The site considered here poses a problem of mixed chemistry. Its strands and loops place nonpolar side chains beside acids, histidines and exposed backbone groups, so a binder must cover greasy surface without stranding polar atoms that would otherwise bond to water. The target is the hypervirulence associated protein TUDOR domain-containing protein from Pseudomonadota, and the binder is a nanobody. All structures and changes in binding described here are predictions, not measurements.

Target sequence: MPLQSFKIGDIVSWNSEAGHVSGRIRAIHFTPFLVNGYQHHATLTEPQYEIESLKTAHIAFHKGSALTIGE

Starting nanobody: EVQLVESGGGVVQPGGSLRLSCAASGFTVSTAILYWYRQAAGIERELIARIFSGYPPAYVDSVKGRFTISRDNSENTMYLQMNSLRAEDTGLYYCAKQVNKEYEYAQEIWGQGTLVTVSS

A model of the two together, with the target as the first chain:
């Protein structure tokens, strides 16, 4: 059972080394996927969210447990 | 080993143009998340452009409409076309590759930088 579930377009936030950051979900990965030569281990029960930062152009990848709805 | 080598910097007058190149080795630019940064003296390094498949190119407002990020997959090289240059564009320009890790913003690998000087 996923404890957190988000949808494409949701604004979410998380804590990073650069501080508290927020972004918009652009894709949801339910199977392993490769980005920048790194394999991310998404599963059906623990998907990973692809997030575009609201303030910068950075792209982040997080499972739902790392994310909070809203800025 | 991942390496990024910037080139194409120089001295230009305001209103001029330059094209910067970022030659990549150790990875394929077509599948990477790549950025251009710049750093003026006494200021933090500023992200100015991003290229990544599946997304439109992204730019900071101060360069939007003047700069164009692109890549040539056959040459494994990223470019930054800079038009209508201004004095405030002076700085050291870096290309960067995002390095993804589990559940993080990626750390980035930068090149050595190429200097752009816009002066009258």

Numbering runs sequentially along each chain and follows no antibody scheme. Mutations are always in the binder, and each mutant is made from, and compared with, the working design, meaning the best so far.

## Mutant 1

Problem: How is binding affected by I33W with E102Y?

Solution: Negatively, in the prediction. In the binder's CDR1 loop, Ile33 rests against target Val35, Asn36, Ile59 and Phe61, while in CDR3 the backbone of Glu102 hydrogen-bonds to target Tyr38. The mutant cannot be placed reliably. Tryptophan may crowd that largely nonpolar patch, but neither mutation is tested alone.

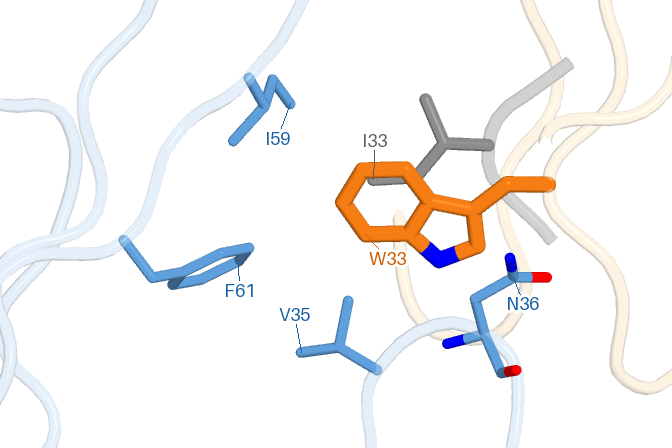
I33W near target Val35, Asn36, Ile59 and Phe61, with the old side chain gray, the new one orange and target residues blue. Throughout, dashed lines are the polar contacts of just the one model drawn; only those that persist from model to model count as bonds in the text.

## Mutant 2

Problem: Should we worry that N100L with E102R might harm binding?

Solution: Yes, binding is predicted to worsen. Binder Asn100 hydrogen-bonds to target Asn36 and His40, which a leucine side chain cannot do, and E102R reverses a nearby charge. Either could matter, but no dependable model of the complex emerges.

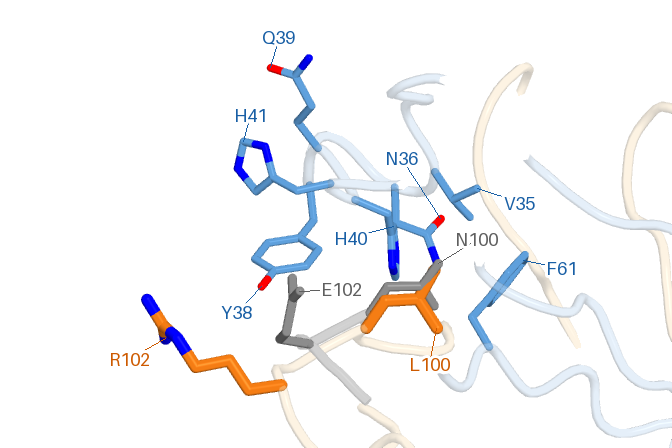
N100L and E102R near target Asn36, Tyr38, His40 and Phe61.

## Mutant 3

Problem: Do Y55S and Y105F together impair binding?

Solution: No, they improve predicted binding, and both are carried forward. In CDR2, binder Tyr55 lies against target Arg26, Glu50, Glu52 and Ile59; serine gives up this packing but keeps the hydrogen bond to Glu50. In CDR3, Y105F removes a hydroxyl, retaining contact with target His58 but not Ser16.

The binder also shifts: its Thr31 gains contact with target Leu34 and the Gly37 backbone, while its Ile33 leaves target Asn36. A smaller residue at 55 may let it settle differently, though the credit belongs to the pair.

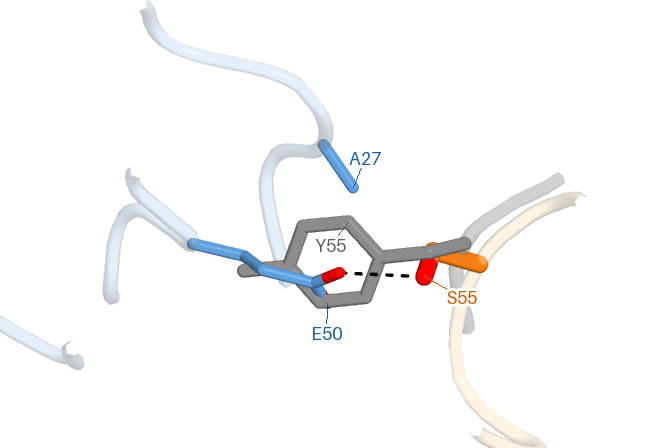
Y55S near target Ala27 and Glu50, with the old binder laid onto the new pose.

## Mutant 4

Problem: The claim is that Y103L with E104Y makes a better binder than the working design. Agree or disagree?

Solution: Agree, it is predicted to bind better, and both mutations stay. Binder Tyr103 meets target His40 and the Phe61 backbone, whereas leucine nestles among target Ser53, His58, Ile59 and Ala60. Binder Glu104 hydrogen-bonds to target Trp14 and His62, whereas tyrosine covers target Ala18 and Val21. CDR3 seems to profit from trading polar bonds for buried nonpolar surface.

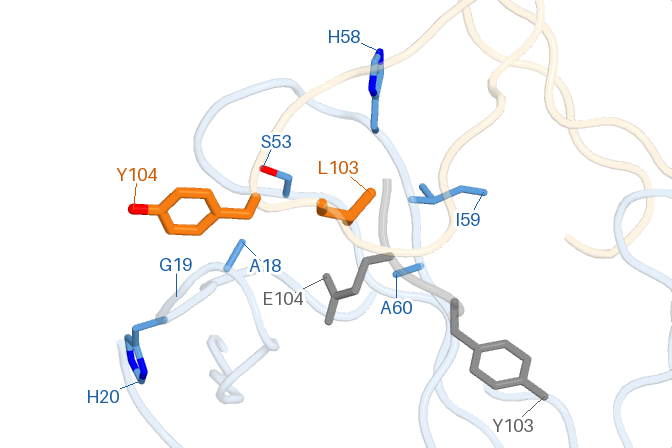
Y103L and E104Y near target Ala18, Ser53, His58 and Ala60, with the old binder laid onto the new pose.

## Mutant 5

Problem: Do T31I and R50Y affect how the binder holds the target?

Solution: They seem to: predicted binding weakens greatly. Binder Thr31 hydrogen-bonds to the target's Gly37 backbone. Binder Arg50 forms a salt bridge with target Glu52 and bonds to the Ala57 backbone. Losing threonine's hydroxyl or arginine's charge is a plausible cause, although the mutant's placement is uncertain.

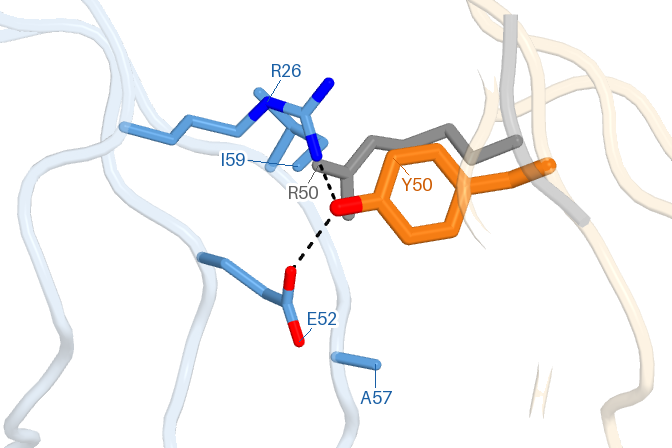
R50Y near target Arg26, Glu52, Ala57 and Ile59.

## Mutant 6

Problem: Are T31Y and Y35G likely to reinforce the interaction?

Solution: No, they are predicted to undermine it severely. Binder Tyr31 keeps the backbone pairing with target Asn36 but loses threonine's contacts with Val35 and Gly37. Glycine at binder position 35 removes a ring that leans on target His58. The binder shifts, bringing its Arg50 near target Arg26, where like charges may repel.

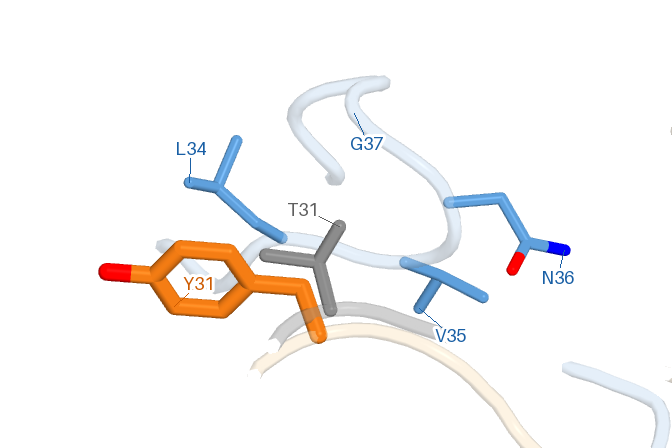
T31Y near target Leu34, Val35, Asn36 and Gly37.

## Mutant 7

Problem: How does T31W alone affect binding?

Solution: Very negatively, as modelled. Like tyrosine, tryptophan keeps contact with target Leu34 and Asn36 but loses Val35 and the bond to Gly37. Binder Tyr37 also loses its hydrogen bond to target His58. This single mutation suggests that position 31 needs a small side chain whose hydroxyl can reach the target backbone.

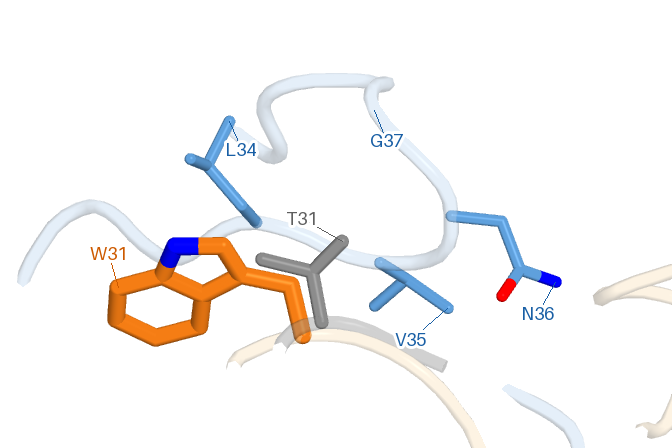
T31W near target Leu34, Val35, Asn36 and Gly37.

## Mutant 8

Problem: Is there reason to fear that F52E harms binding?

Solution: Yes, binding is predicted to worsen sharply. In CDR2, binder Phe52 sits against target Val35, Glu50, Ile59 and Phe61. The mutant finds no convincing placement, probably because glutamate removes the ring and brings a negative charge to a greasy patch beside another acid.

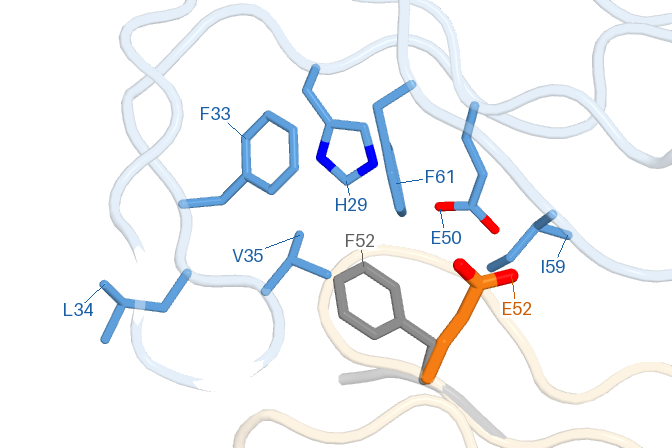
F52E near target Val35, Glu50, Ile59 and Phe61, with the mutant laid onto the earlier pose.

## Mutant 9

Problem: Does E108D impair binding to the target?

Solution: No, it improves computed binding and joins the working design. Late in CDR3, either acid touches and hydrogen-bonds to target His58, so the contacts do not explain the gain. Aspartate is shorter and may lose less freedom on making the same bond.

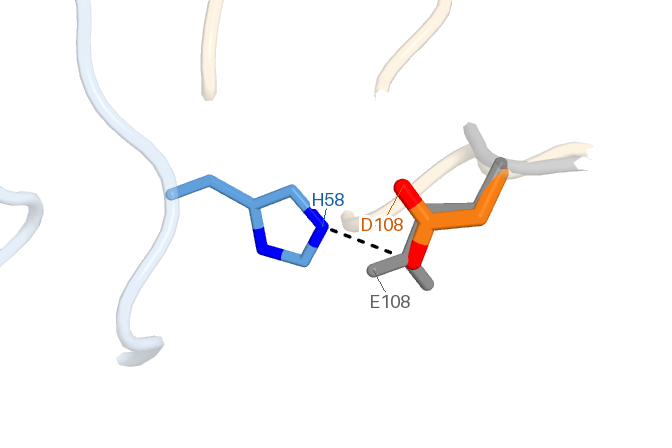
E108D beside target His58.

## Mutant 10

Problem: Suppose N100T with K101R is said to beat the working design. Agree or disagree?

Solution: Agree, modelled binding is better, and both mutations are kept. By now binder Asn100 only grazes target His58, and threonine makes no lasting contact. At binder position 101, lysine and arginine alike just brush target Ala60. Binder Thr31 even loses a hydrogen bond to the target's Asn36 backbone, so the contacts leave this gain unexplained.

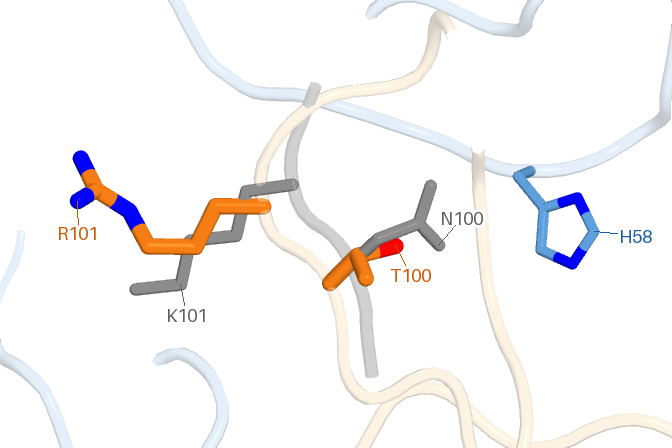
N100T and K101R with target His58.

## Mutant 11

Problem: Can you tell whether F52I with Y104M affects binding?

Solution: It appears to: predicted binding is far weaker. Binder Phe52 now touches target Phe33, Val35, Ile59 and Phe61, while isoleucine reaches only Glu50 and Ile59. Binder Met104 keeps tyrosine's contacts with target Ala18 and Gly19 but misses Val21. Both replacements are nonpolar, which suggests that shape matters as well as greasiness.

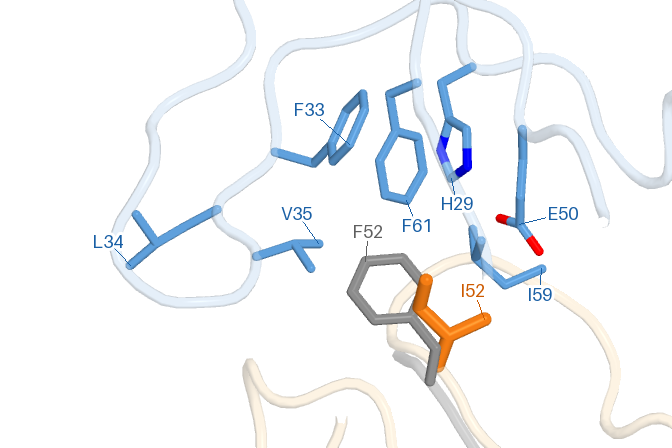
F52I near target Phe33, Val35, Glu50, Ile59 and Phe61.

## Mutant 12

Problem: Is the interaction likely to be strengthened by Y35V with G54Y?

Solution: No, it is expected to be much weaker. Binder Gly54 scarcely reaches target His29, and tyrosine there adds packing with Phe33 and Leu34. However, Y35V gives up target Ala57 and His58, the binder shifts, and its Gln98 loses a hydrogen bond to the target's Ile59 backbone. The new packing apparently cannot repay these losses.

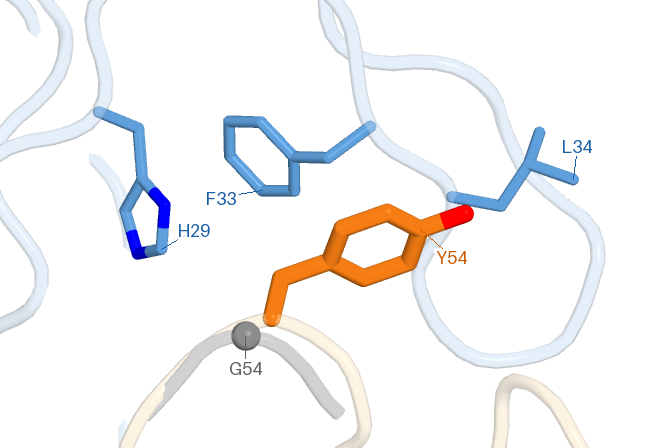
G54Y near target His29, Phe33 and Leu34.

## Mutant 13

Problem: How is binding affected by D108E?

Solution: Negatively, by prediction. Restoring glutamate preserves the packing and hydrogen bond with target His58, so again the contacts offer no explanation. The result does agree with mutant 9 in favoring the shorter acid.

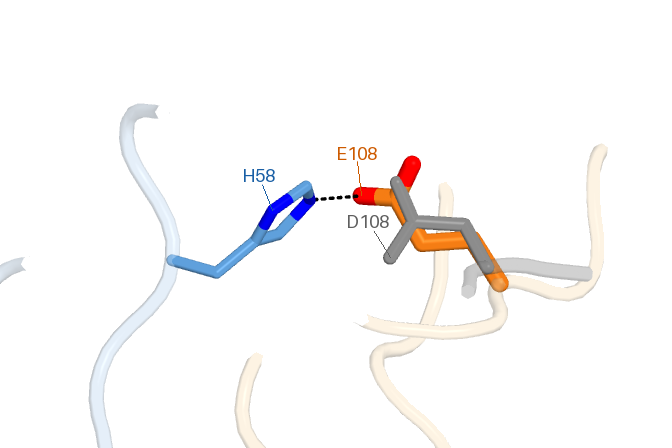
D108E beside target His58.

## Mutant 14

Problem: Should we be concerned that Y104L with F105L might spoil binding?

Solution: Yes, binding is predicted to decline. Binder Tyr104 covers target Ala18, Gly19 and Val21, and binder Phe105 also touches Ala18. Neither leucine stays in contact with the target. Broad rings may lie across these small residues better than branched chains can.

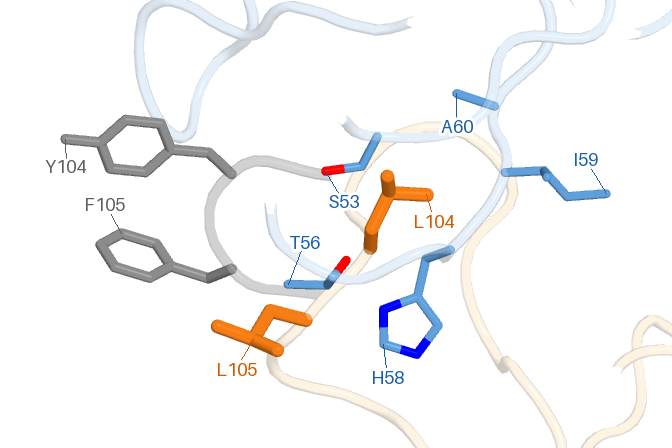
Y104L and F105L with target Ser53, Thr56, His58 and Ala60, the old binder laid onto the new pose.

## Mutant 15

Problem: Do I33S and F52L impair binding?

Solution: Yes, modelled binding is badly impaired. Binder Ile33 and Phe52 both cover target Val35 and Ile59, with the ring extending to Phe33 and Phe61. A polar serine and a smaller leucine would probably leave this patch poorly covered, though the mutant's pose is too uncertain to confirm it.

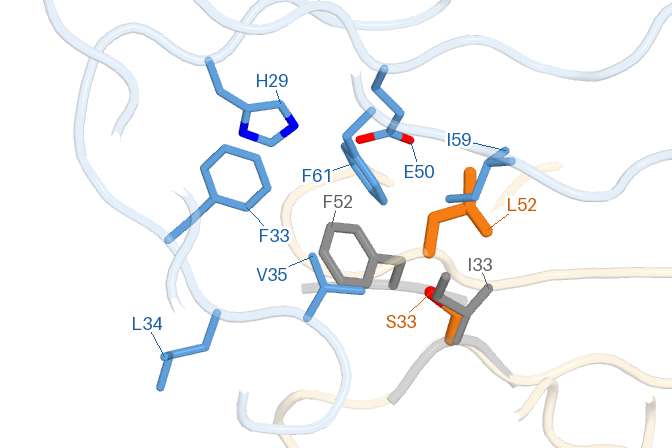
I33S and F52L near target Phe33, Val35, Ile59 and Phe61, with the mutant laid onto the earlier pose.

## Mutant 16

Problem: The claim is that T31G with F52E improves on the working design. Agree or disagree?

Solution: Disagree; it is predicted to bind far worse. Glycine removes the hydroxyl that bonds to target Gly37, and glutamate replaces the ring on the nonpolar patch. No trustworthy pose results. Since F52E is very damaging alone in mutant 8, this says little about glycine.

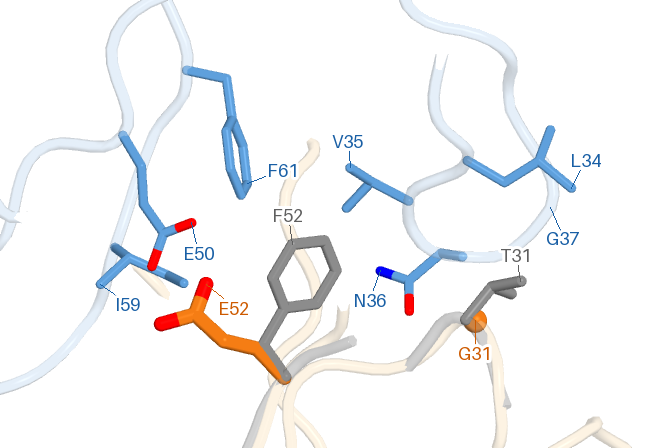
T31G and F52E near target Val35, Gly37, Ile59 and Phe61, with the mutant laid onto the earlier pose.

## Mutant 17

Problem: Do F52L and Y104F make a difference to binding?

Solution: They seem to: computed binding weakens. Binder Phe104 retains tyrosine's contacts with target Ala18, Gly19 and Val21. Binder Leu52, however, leaves the nonpolar patch and touches only target Glu50, and binder Thr31 loses its bond to target Gly37. This points toward F52L without isolating it.

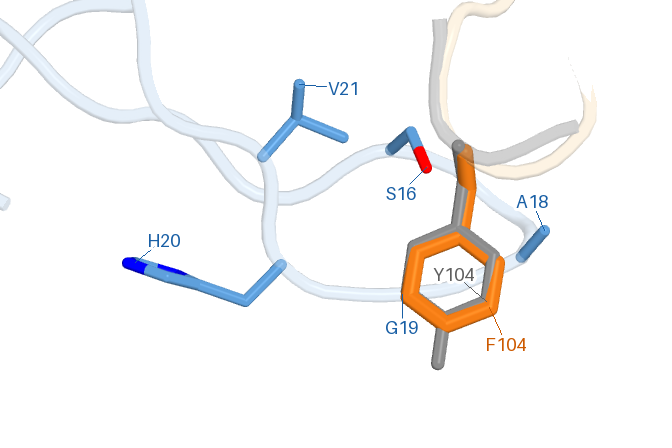
Y104F near target Ala18, Gly19 and Val21.

## Mutant 18

Problem: Are F52M and L103Y likely to reinforce the interaction?

Solution: No, the prediction is a large loss. Binder Met52 keeps target Ile59 and Phe61 and adds Glu50, but misses Phe33 and Val35. Binder Tyr103 gains target Val21 while losing leucine's contacts with Ile59 and Ala60. Each replacement may fit its surface less snugly, and their shares cannot be separated.

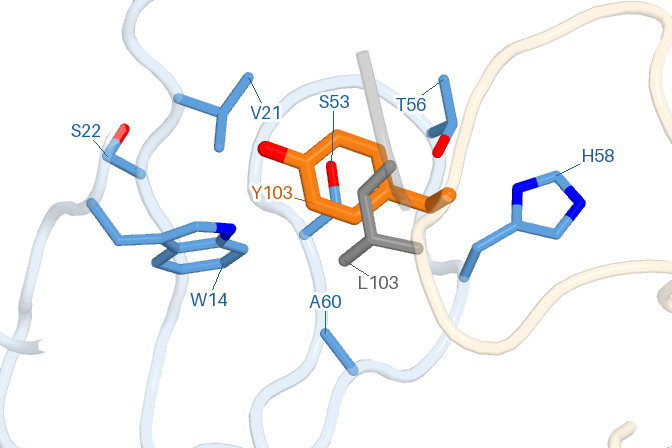
L103Y near target Trp14, Val21, Ser53, His58 and Ala60.

## Mutant 19

Problem: How does binding respond to I33L with D108E?

Solution: Very negatively, as computed. Binder Leu33 keeps target Val35 and Ile59 and adds Phe61, but binder Phe52 loses target Ile59. Binder Glu108 still bonds to target His58. D108E alone costs less in mutant 13, so leucine probably adds harm, perhaps because its different branching disturbs the neighboring ring.

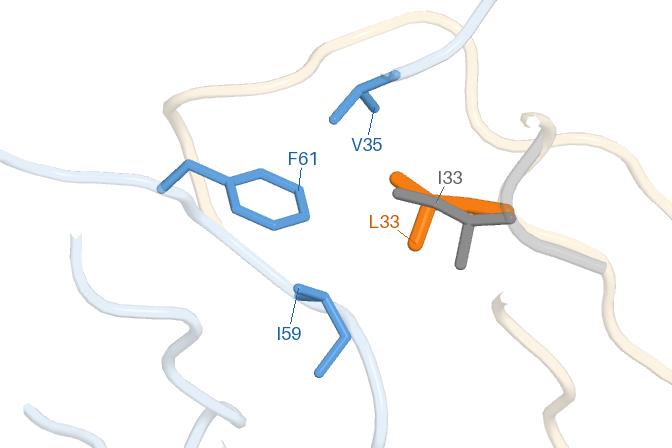
I33L near target Val35, Ile59 and Phe61.

## What the target wants

The best design overall is mutant 10, which carries Y55S, N100T, K101R, Y103L, E104Y, Y105F and E108D. It is predicted to bind far better than the starting nanobody, and its interface is modelled with confidence.

Final sequence: EVQLVESGGGVVQPGGSLRLSCAASGFTVSTAILYWYRQAAGIERELIARIFSGSPPAYVDSVKGRFTISRDNSENTMYLQMNSLRAEDTGLYYCAKQVTRELYFAQDIWGQGTLVTVSS

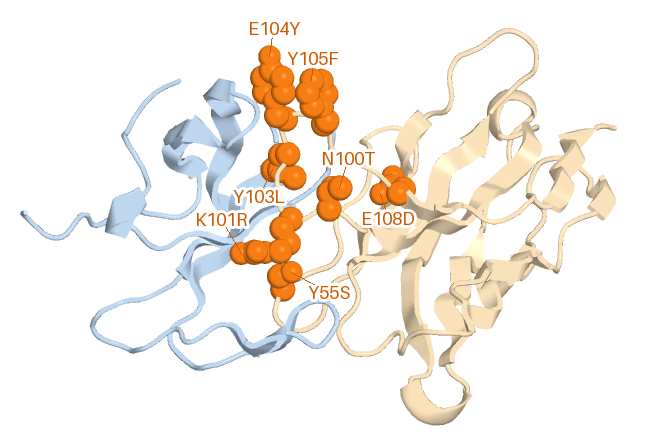
The final complex, with the target pale blue, the binder pale orange and side chains that differ from the start as orange spheres.

On the target's nonpolar patch of Phe33, Val35, Ile59 and Phe61, the predictions favor a phenyl ring at binder position 52 with isoleucine at 33. In CDR3 they favor leucine at 103 against target Ile59 and Ala60, and rings at 104 and 105 around target Ala18. Binder Tyr35 adds a ring against target Ala57 and His58.

For the target's polar groups, they favor mostly compact partners on the binder: Thr31 for the Gly37 backbone, Ser55 for Glu50 and Asp108 for His58, along with Arg50 for the charge of Glu52. The evidence is cleanest at binder positions 31, 52 and 108, where single mutations are tested; the rest comes from pairs.

The predictions disfavor bulk at binder position 31, negative charge or loss of the ring at 52, small residues at 35 and the longer acid at 108. They also disfavor new contacts that come at the expense of established packing and hydrogen bonds to the target backbone.